# Variants of a minibinder against UPF0102 protein Flav3CDRAFT_0139

Target, the bacterial UPF0102 protein Flav3CDRAFT_0139: MAFHNDLGAKGERIAQEYLISKGYEIRAVNYRHRKAEIDIIALHENFLIVVEVKTRTAPTIVPLIQLVPPSKINHLIRAANYYMNRHKVHKEARFDIVYITMKAHSYDLEHLKDAFYHF

Starting binder, a helical design of 66 residues: SEILDLLQEYNDRLKALLRAGAPAEEGRRVYREAREALEAAGIPPEEIEAVMEHLGRTLALIEAQN

The predicted pose of the binder on its target:
């Protein structure tokens, strides 16, 4: 299958456009630190928002809700802390998930805010 | 969608209990309410279990602090 445009890359573009339309300021995309990659880092309402983008195609038997493994959560937290320290961001971090279901000529987008707890 | 609205609602309630240091029994009650709400909404069983697994991670943290 010549899925040249990468399903994940399409989903990430859609998520960025959505967040911008909601007043988020995009600070980084595909931010890497050690073993972690944060899909989107944004600022919104005095938070630094760490966004995980989950993209799937319909039809599928895969549940809409896709869990982020605990080990990945830990890596995302460390990467977010590193980003905030390096860029002197003095805000509370919030971890969001954006779910995108691609259809033939459209997509559905759902935004789960503050998806998991972190200390 | 209704499943994500319910996930958001109950996830927020469990996190508020965690931040408040609430008794584990309160967390378990909210967790049970979430399953009941998903069932009442007609959410397919496999989707219910995915939501409950997500919420269960927060419940486990509440239980650990007791």
């Amino acid at each position: 299958m010549a899925f040249h445009n990468d399903l994940g890359a399409k989903g990430e573009r859609i998520a960025q456009e959505y967040l911008i339309s909601k007043g988020y300021e995009i600070r980084a995309v595909n931010y890497r630190h050690r073993k972690a990659e944060i899909d989107i880092i944004a600022l919104h309402e005095n938070f630094l928002i760490v966004v995980e983008v989950k993209t799937r195609t319909a039809p599928t038997i895969v549940p809409l809700i896709q869990l982020v493994p605990p080990s990945k959560i830990n890596h995302l937290i460390r990467a977010a802390n590193y980003y905030m320290n390096r860029h002197k961001v003095h805000k509370e971090a919030r971890f969001d998930i954006v779910y995108i279901t691609m259809k033939a000529h459209s997509y559905d987008l759902e935004h789960l805010k503050d998806a998991f707890y972190h200390f | 969608s209704e499943i994500l609205d319910l996930l958001q609602e109950y996830n927020d309630r469990l996190k508020a209990l965690l931040r408040a240091g609430a008794p584990a029994e309160e967390g378990r009650r909210v967790y049970r309410e979430a399953r009941e709400a998903l069932e009442a909404a007609g959410i397919p069983p496999e989707e219910i279990e995915a939501v409950m697994e997500h919420l269960g991670r927060t419940l486990a943290l509440i239980e650990a602090q007791n």

Binder helix 1 lies across target strand residues Y99, E110 and L112 and follows the loop from K113 to Y117. Helix 3 meets the same loop and the target stretch from P63 to P70. All structures and binding outcomes here are computed, not measured. Each variant is made from and compared with the running best, initially the starting binder.

## H to R at position 54

Binder H54, in helix 3, rests against target L67 and A115 and hydrogen bonds to the A115 backbone. With arginine, predicted affinity is far lower. The binder has no reliable placement, possibly because a long, charged side chain fits poorly against this backbone.

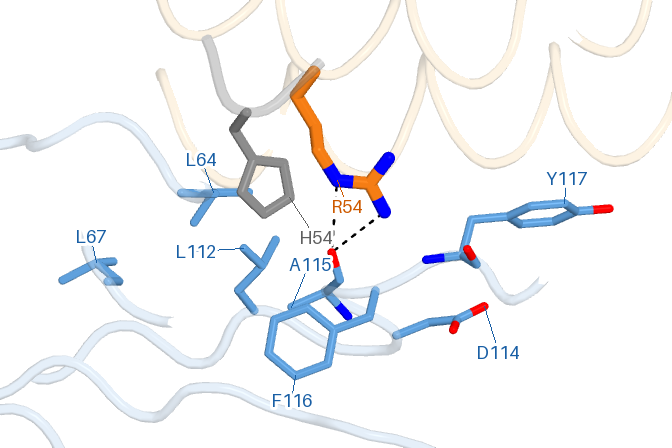
H to R at position 54 near target L67 and A115, with the old side chain gray, the new one orange and target residues blue. Here and below, any dashes link polar atoms that lie close in one sampled model; the text goes by what most predictions agree on, which may be fewer bonds.

## E to D at position 47

Binder E47, in helix 3, contacts target P63 and hydrogen bonds to the L64 backbone. Predicted affinity is about the same, and the running best stands. Aspartate only grazes both residues, while binder I3 gains contact with target I65. Keeping the negative charge may matter more than reach.

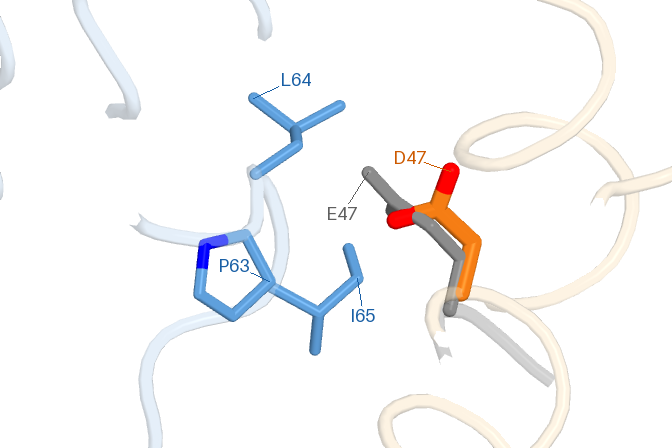
E to D at position 47, beside target P63, L64 and I65.

## H to Q at position 54

Glutamine replaces the histidine that touches target L67 and bonds to the A115 backbone. The swap gives much lower predicted affinity and no dependable complex. Glutamine can hydrogen bond too, so the shape of the histidine ring probably matters.

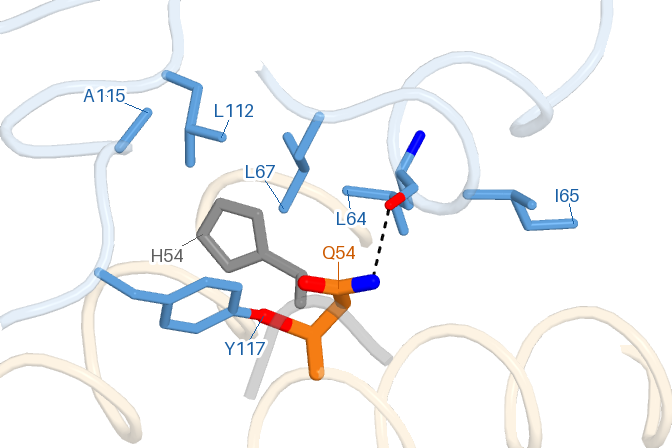
H to Q at position 54, near target L67, L112 and A115.

## E to K at position 47

This swap reverses the binder's charge beside target P63 and L64. Predicted affinity is far lower, and the binding arrangement becomes uncertain. Since aspartate is tolerated, charge is a likelier cause than loss of the backbone hydrogen bond.

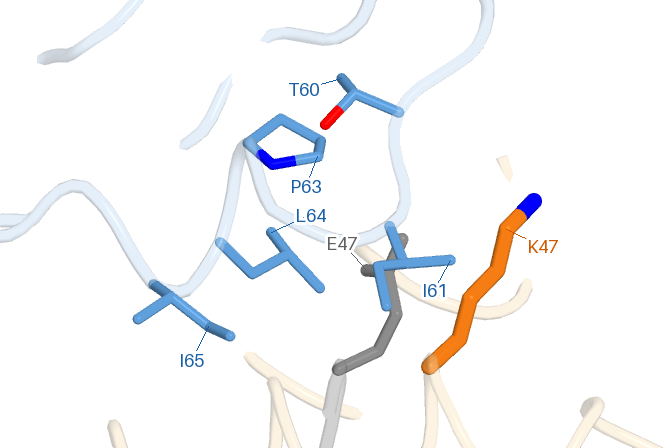
E to K at position 47, near target I61, P63 and L64.

## Q to R at position 8

Binder Q8, in helix 1, lies against target L112 and K113 and hydrogen bonds to the K113 backbone. Predicted affinity is essentially unchanged, and the swap is not kept. The binder sits differently, with its R8 against target Y117 and F119, so this says little about arginine in the original site.

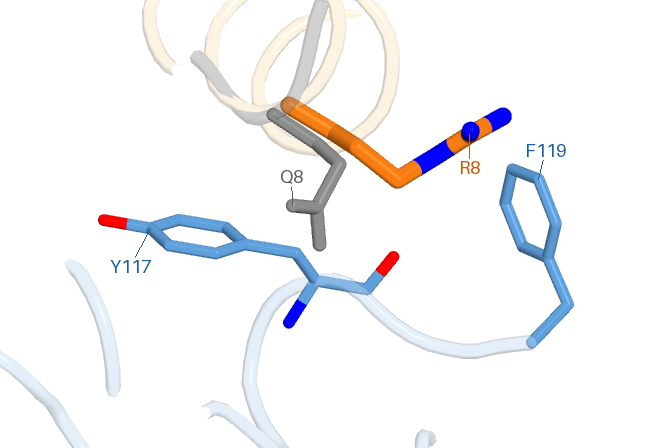
Q to R at position 8 with target Y117 and F119, the old binder laid onto the new pose.

## L to M at position 4, E to S at position 36, H to F at position 54

Binder L4, in helix 1, touches target Y99 and E110; binder E36, in helix 2, has no steady partner; and binder H54 bonds to target A115. Together the swaps leave predicted affinity far lower, with no reliable placement. Phenylalanine cannot make histidine's hydrogen bond, a plausible cause that this variant does not isolate.

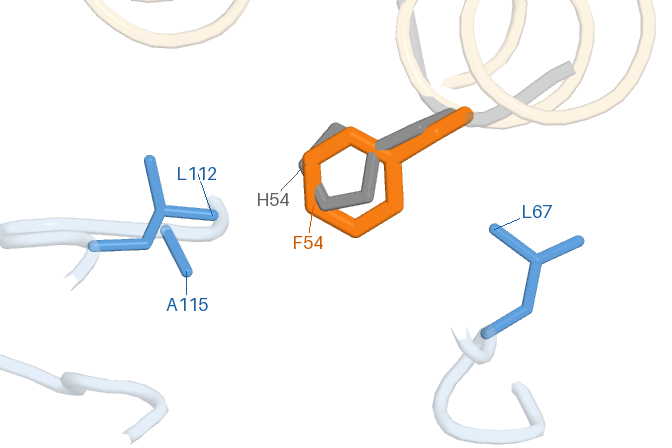
H to F at position 54 near target L67, L112 and A115, the variant laid onto the earlier pose.

## S to N at position 1, L to H at position 18, E to F at position 47

The backbone of binder S1, at the chain's start, bonds to target E110. Binder L18, in helix 1, touches target Y117, and binder E47 meets target P63 and L64. Predicted affinity is much lower, and no clear binding mode emerges. Losing the acid at 47 or the nonpolar contact at 18 could contribute.

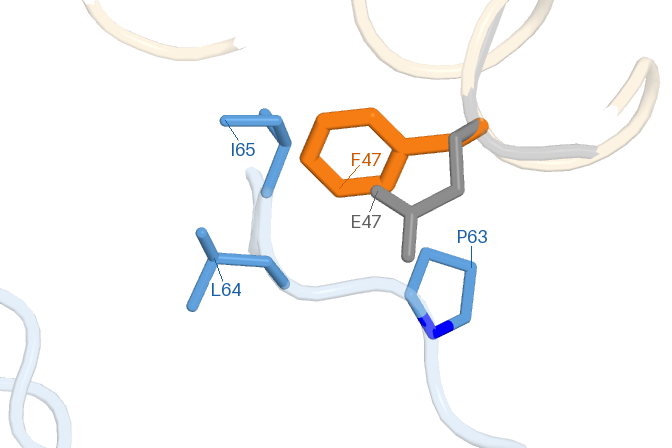
E to F at position 47 near target P63, L64 and I65, the variant laid onto the earlier pose.

## D to R at position 5, N to Q at position 11, H to Q at position 54

In binder helix 1, D5 makes no lasting contact, while N11 hydrogen bonds to the backbone of target D114 and A115. Binder H54 also bonds to that loop. The variant has lower predicted affinity and an uncertain placement. The drop is milder than with glutamine at 54 alone, for reasons the contacts do not reveal.

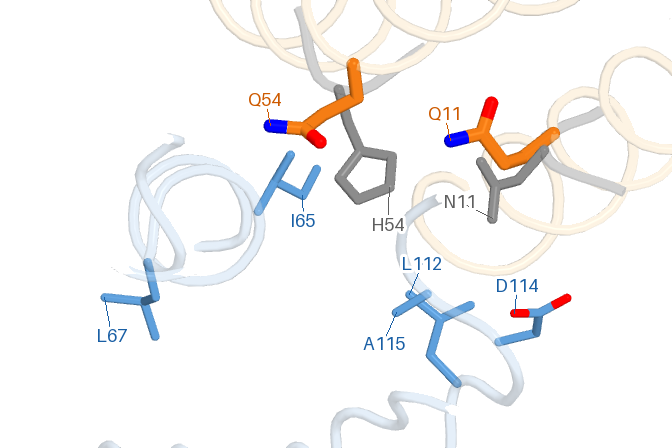
H to Q at position 54 and N to Q at position 11, near target L67, D114 and A115.

## L to F at position 18, H to Y at position 54, R to I at position 57

Binder L18 touches target Y117, and binder H54 bonds to target A115. Binder R57, in helix 3, lies along target L67 and P70 and bonds to the V68 backbone. Predicted affinity comes out far lower, without a trustworthy complex. Disrupted backbone bonds at 54 and 57 may be responsible, though the swaps cannot be separated.

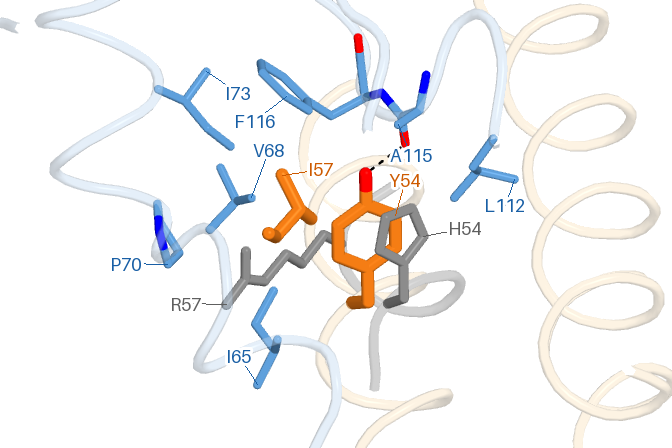
H to Y at position 54 and R to I at position 57, near target V68, P70 and A115.

## L to M at position 4

Here binder L4, which touches target Y99 and E110, changes alone. Predicted affinity is higher, and this variant becomes the running best. Methionine keeps both partners and adds target I61, suggesting that a longer, flexible nonpolar chain suits this surface. Binder E46 and E47 gain contact with target V62, while binder L7 loses target I65.

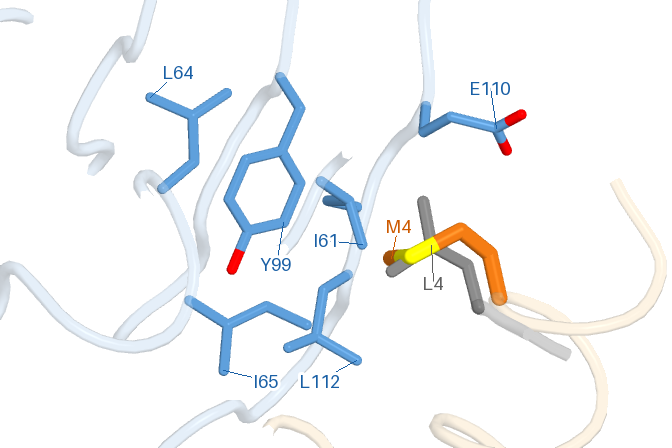
L to M at position 4, near target I61, Y99 and E110.

## N to E at position 11, K to N at position 15, H to Y at position 54

Binder N11 and H54 bond to the target backbone at D114 and A115, respectively. Binder K15, in helix 1, forms a salt bridge with target D114, touches Y117 and bonds to the F116 backbone. The result is far lower predicted affinity and no settled placement. Tyrosine may crowd the loop, and an added acid may repel target D114, but neither effect is isolated.

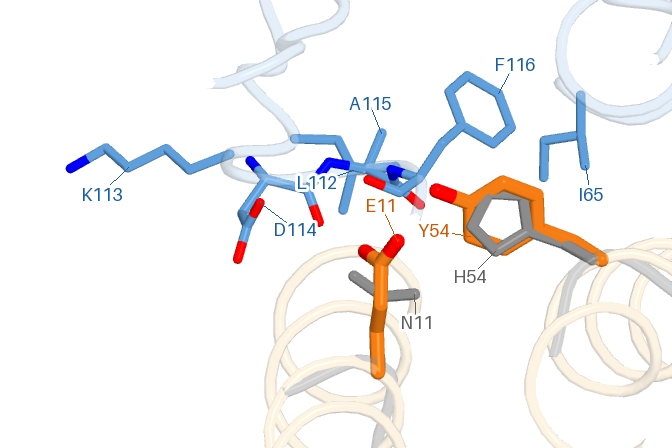
H to Y at position 54 and N to E at position 11 near target D114 and A115, the variant laid onto the earlier pose.

## K to G at position 15, E to S at position 36, Q to R at position 65

Binder K15 engages target D114, F116 and Y117, whereas binder E36 and Q65, the latter in helix 3, have no steady partners. Predicted affinity is higher, and all three swaps join M4 in the running best.

Binder G15 only brushes target Y117, but binder R19 takes over the salt bridge to target D114. Binder R65 lies against target F119, and binder S36 remains unengaged. Binder I3 and R57 gain target I61 and I73, respectively. The replacement bridge and the arginine against an aromatic ring may outweigh the lost lysine contacts, though no single swap can be credited.

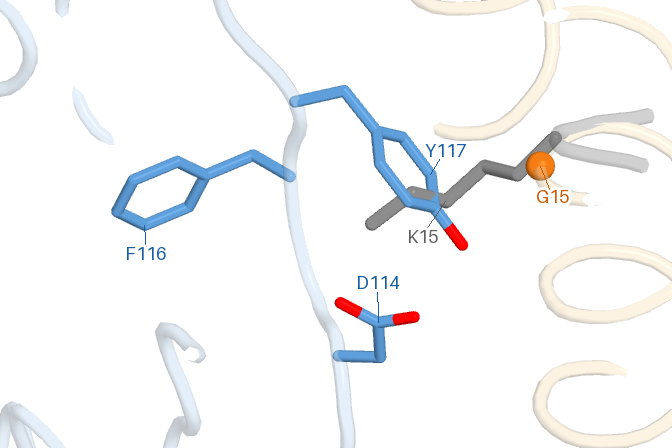
K to G at position 15, near target D114, F116 and Y117.

## E to M at position 46

Binder E46, in helix 3, rests on target V62. Methionine leaves predicted affinity about level and is not retained. It scarcely reaches V62, and binder R57 loses target I73, so these contacts seem to contribute little.

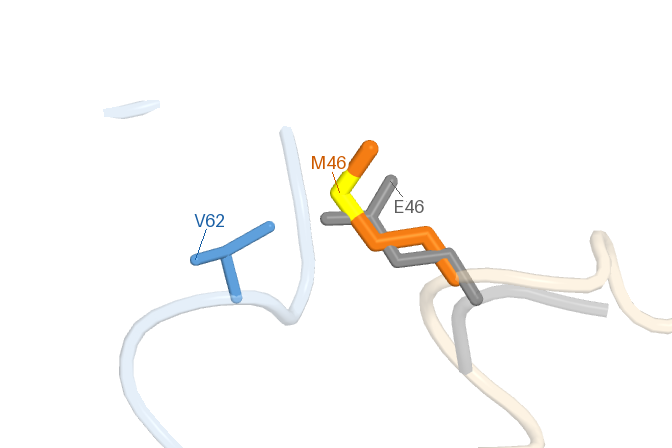
E to M at position 46, beside target V62.

## Q to T at position 8

Threonine replaces the glutamine that touches target L112 and K113 and bonds to the K113 backbone. Predicted affinity is far lower. Binder T8 merely grazes target L112 and appears too short to make the bond. Binder H54 also loses its packing against target A115, and binder R57 shifts from target I73 to P70.

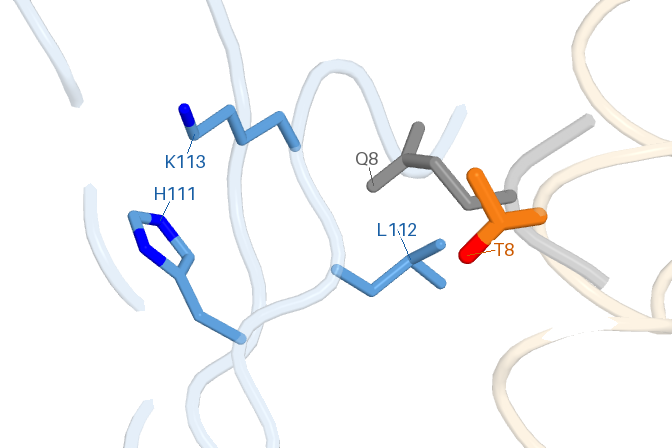
Q to T at position 8, near target H111, L112 and K113.

## L to M at position 7

Binder L7, in helix 1, sits against target L112. This swap lowers predicted affinity. Methionine keeps that partner and adds target I65, but binder I3 and R57 lose target I61 and I73. Leucine's branched shape may fit better, though the contacts alone do not explain the drop.

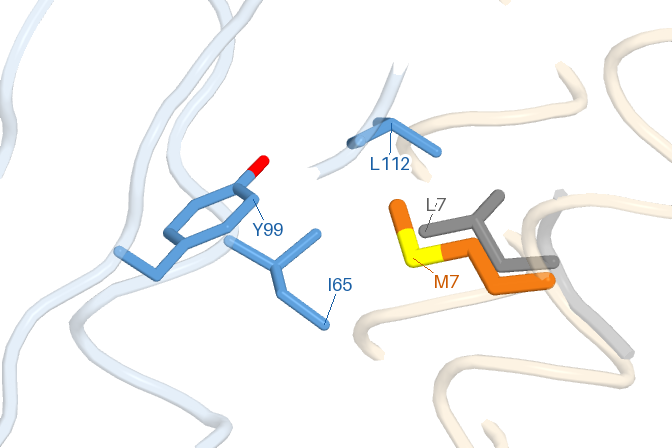
L to M at position 7, near target I65, Y99 and L112.

## N to F at position 11

Binder N11 hydrogen bonds to the backbone of target D114 and, through its own backbone, to target Y117. With phenylalanine, predicted affinity is much lower and no reliable complex results. The bulky ring cannot replace the amide's hydrogen bond and probably crowds the loop.

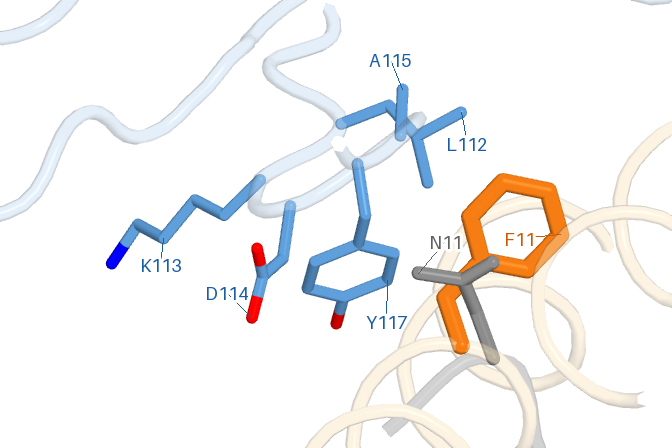
N to F at position 11, near target D114, A115 and Y117.

## V to I at position 51

Binder V51, in helix 3, only just reaches target I65. Predicted affinity is higher with isoleucine, making this the running best. The extra carbon brings the side chain against I65, plausibly filling a nonpolar gap. Binder M4, L7 and E47 gain target L112, I65 and P63, respectively, while binder I3 and E47 lose target I61 and binder R57 loses target I73.

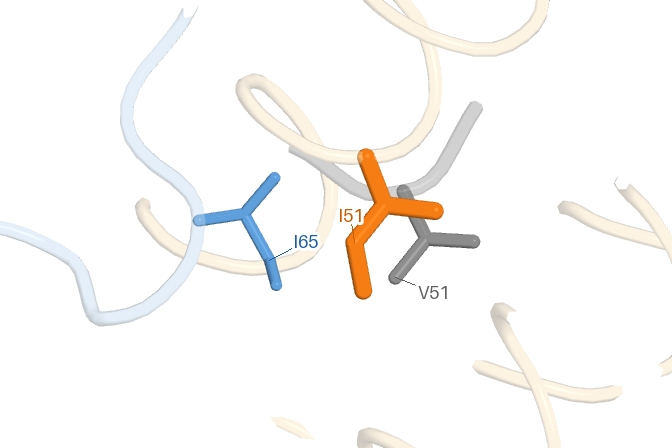
V to I at position 51, beside target I65.

## The final design and what the target favors

This last variant is the overall best, carrying M4, G15, S36, I51 and R65. Its predicted affinity is far higher than that of the starting binder, and its interface is modelled with confidence.

Final binder: SEIMDLLQEYNDRLGALLRAGAPAEEGRRVYREARSALEAAGIPPEEIEAIMEHLGRTLALIEARN

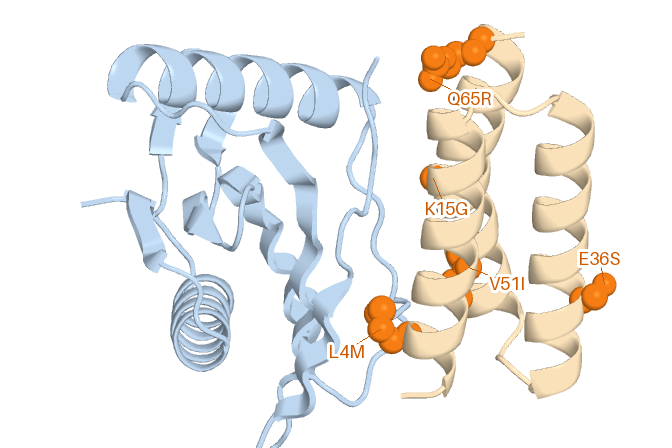
The final complex, with the target pale blue, the binder pale orange and side chains that differ from the start as orange spheres.

The predictions favor a binder that hydrogen bonds to the target's loop backbone: binder Q8 to target K113, N11 to D114, and H54 to A115. Length and shape seem to matter as well as polarity. Every variant replacing N11 or H54 has lower predicted affinity, though many carry other swaps too.

Around this polar center, they favor fitted nonpolar side chains: methionine at 4 against target Y99, E110 and L112, leucine at 7 against I65 and L112, and isoleucine at 51 against I65. They also favor an acid at 47, consistent with the final salt bridge between binder E47 and target R56.

In the final model, binder L18, T58 and L61 surround target Y117, binder R57 bonds to the target V68 backbone, and binder R19 pairs with target D114, but none of these roles is tested alone. Binder G15, S36 and R65 are supported only as a set.

The predictions argue against arginine or glutamine at 54, lysine at 47, threonine at 8, phenylalanine at 11 and, less strongly, methionine at 7. Larger aromatic rings at 54 also look unfavorable, although they appear only alongside other swaps.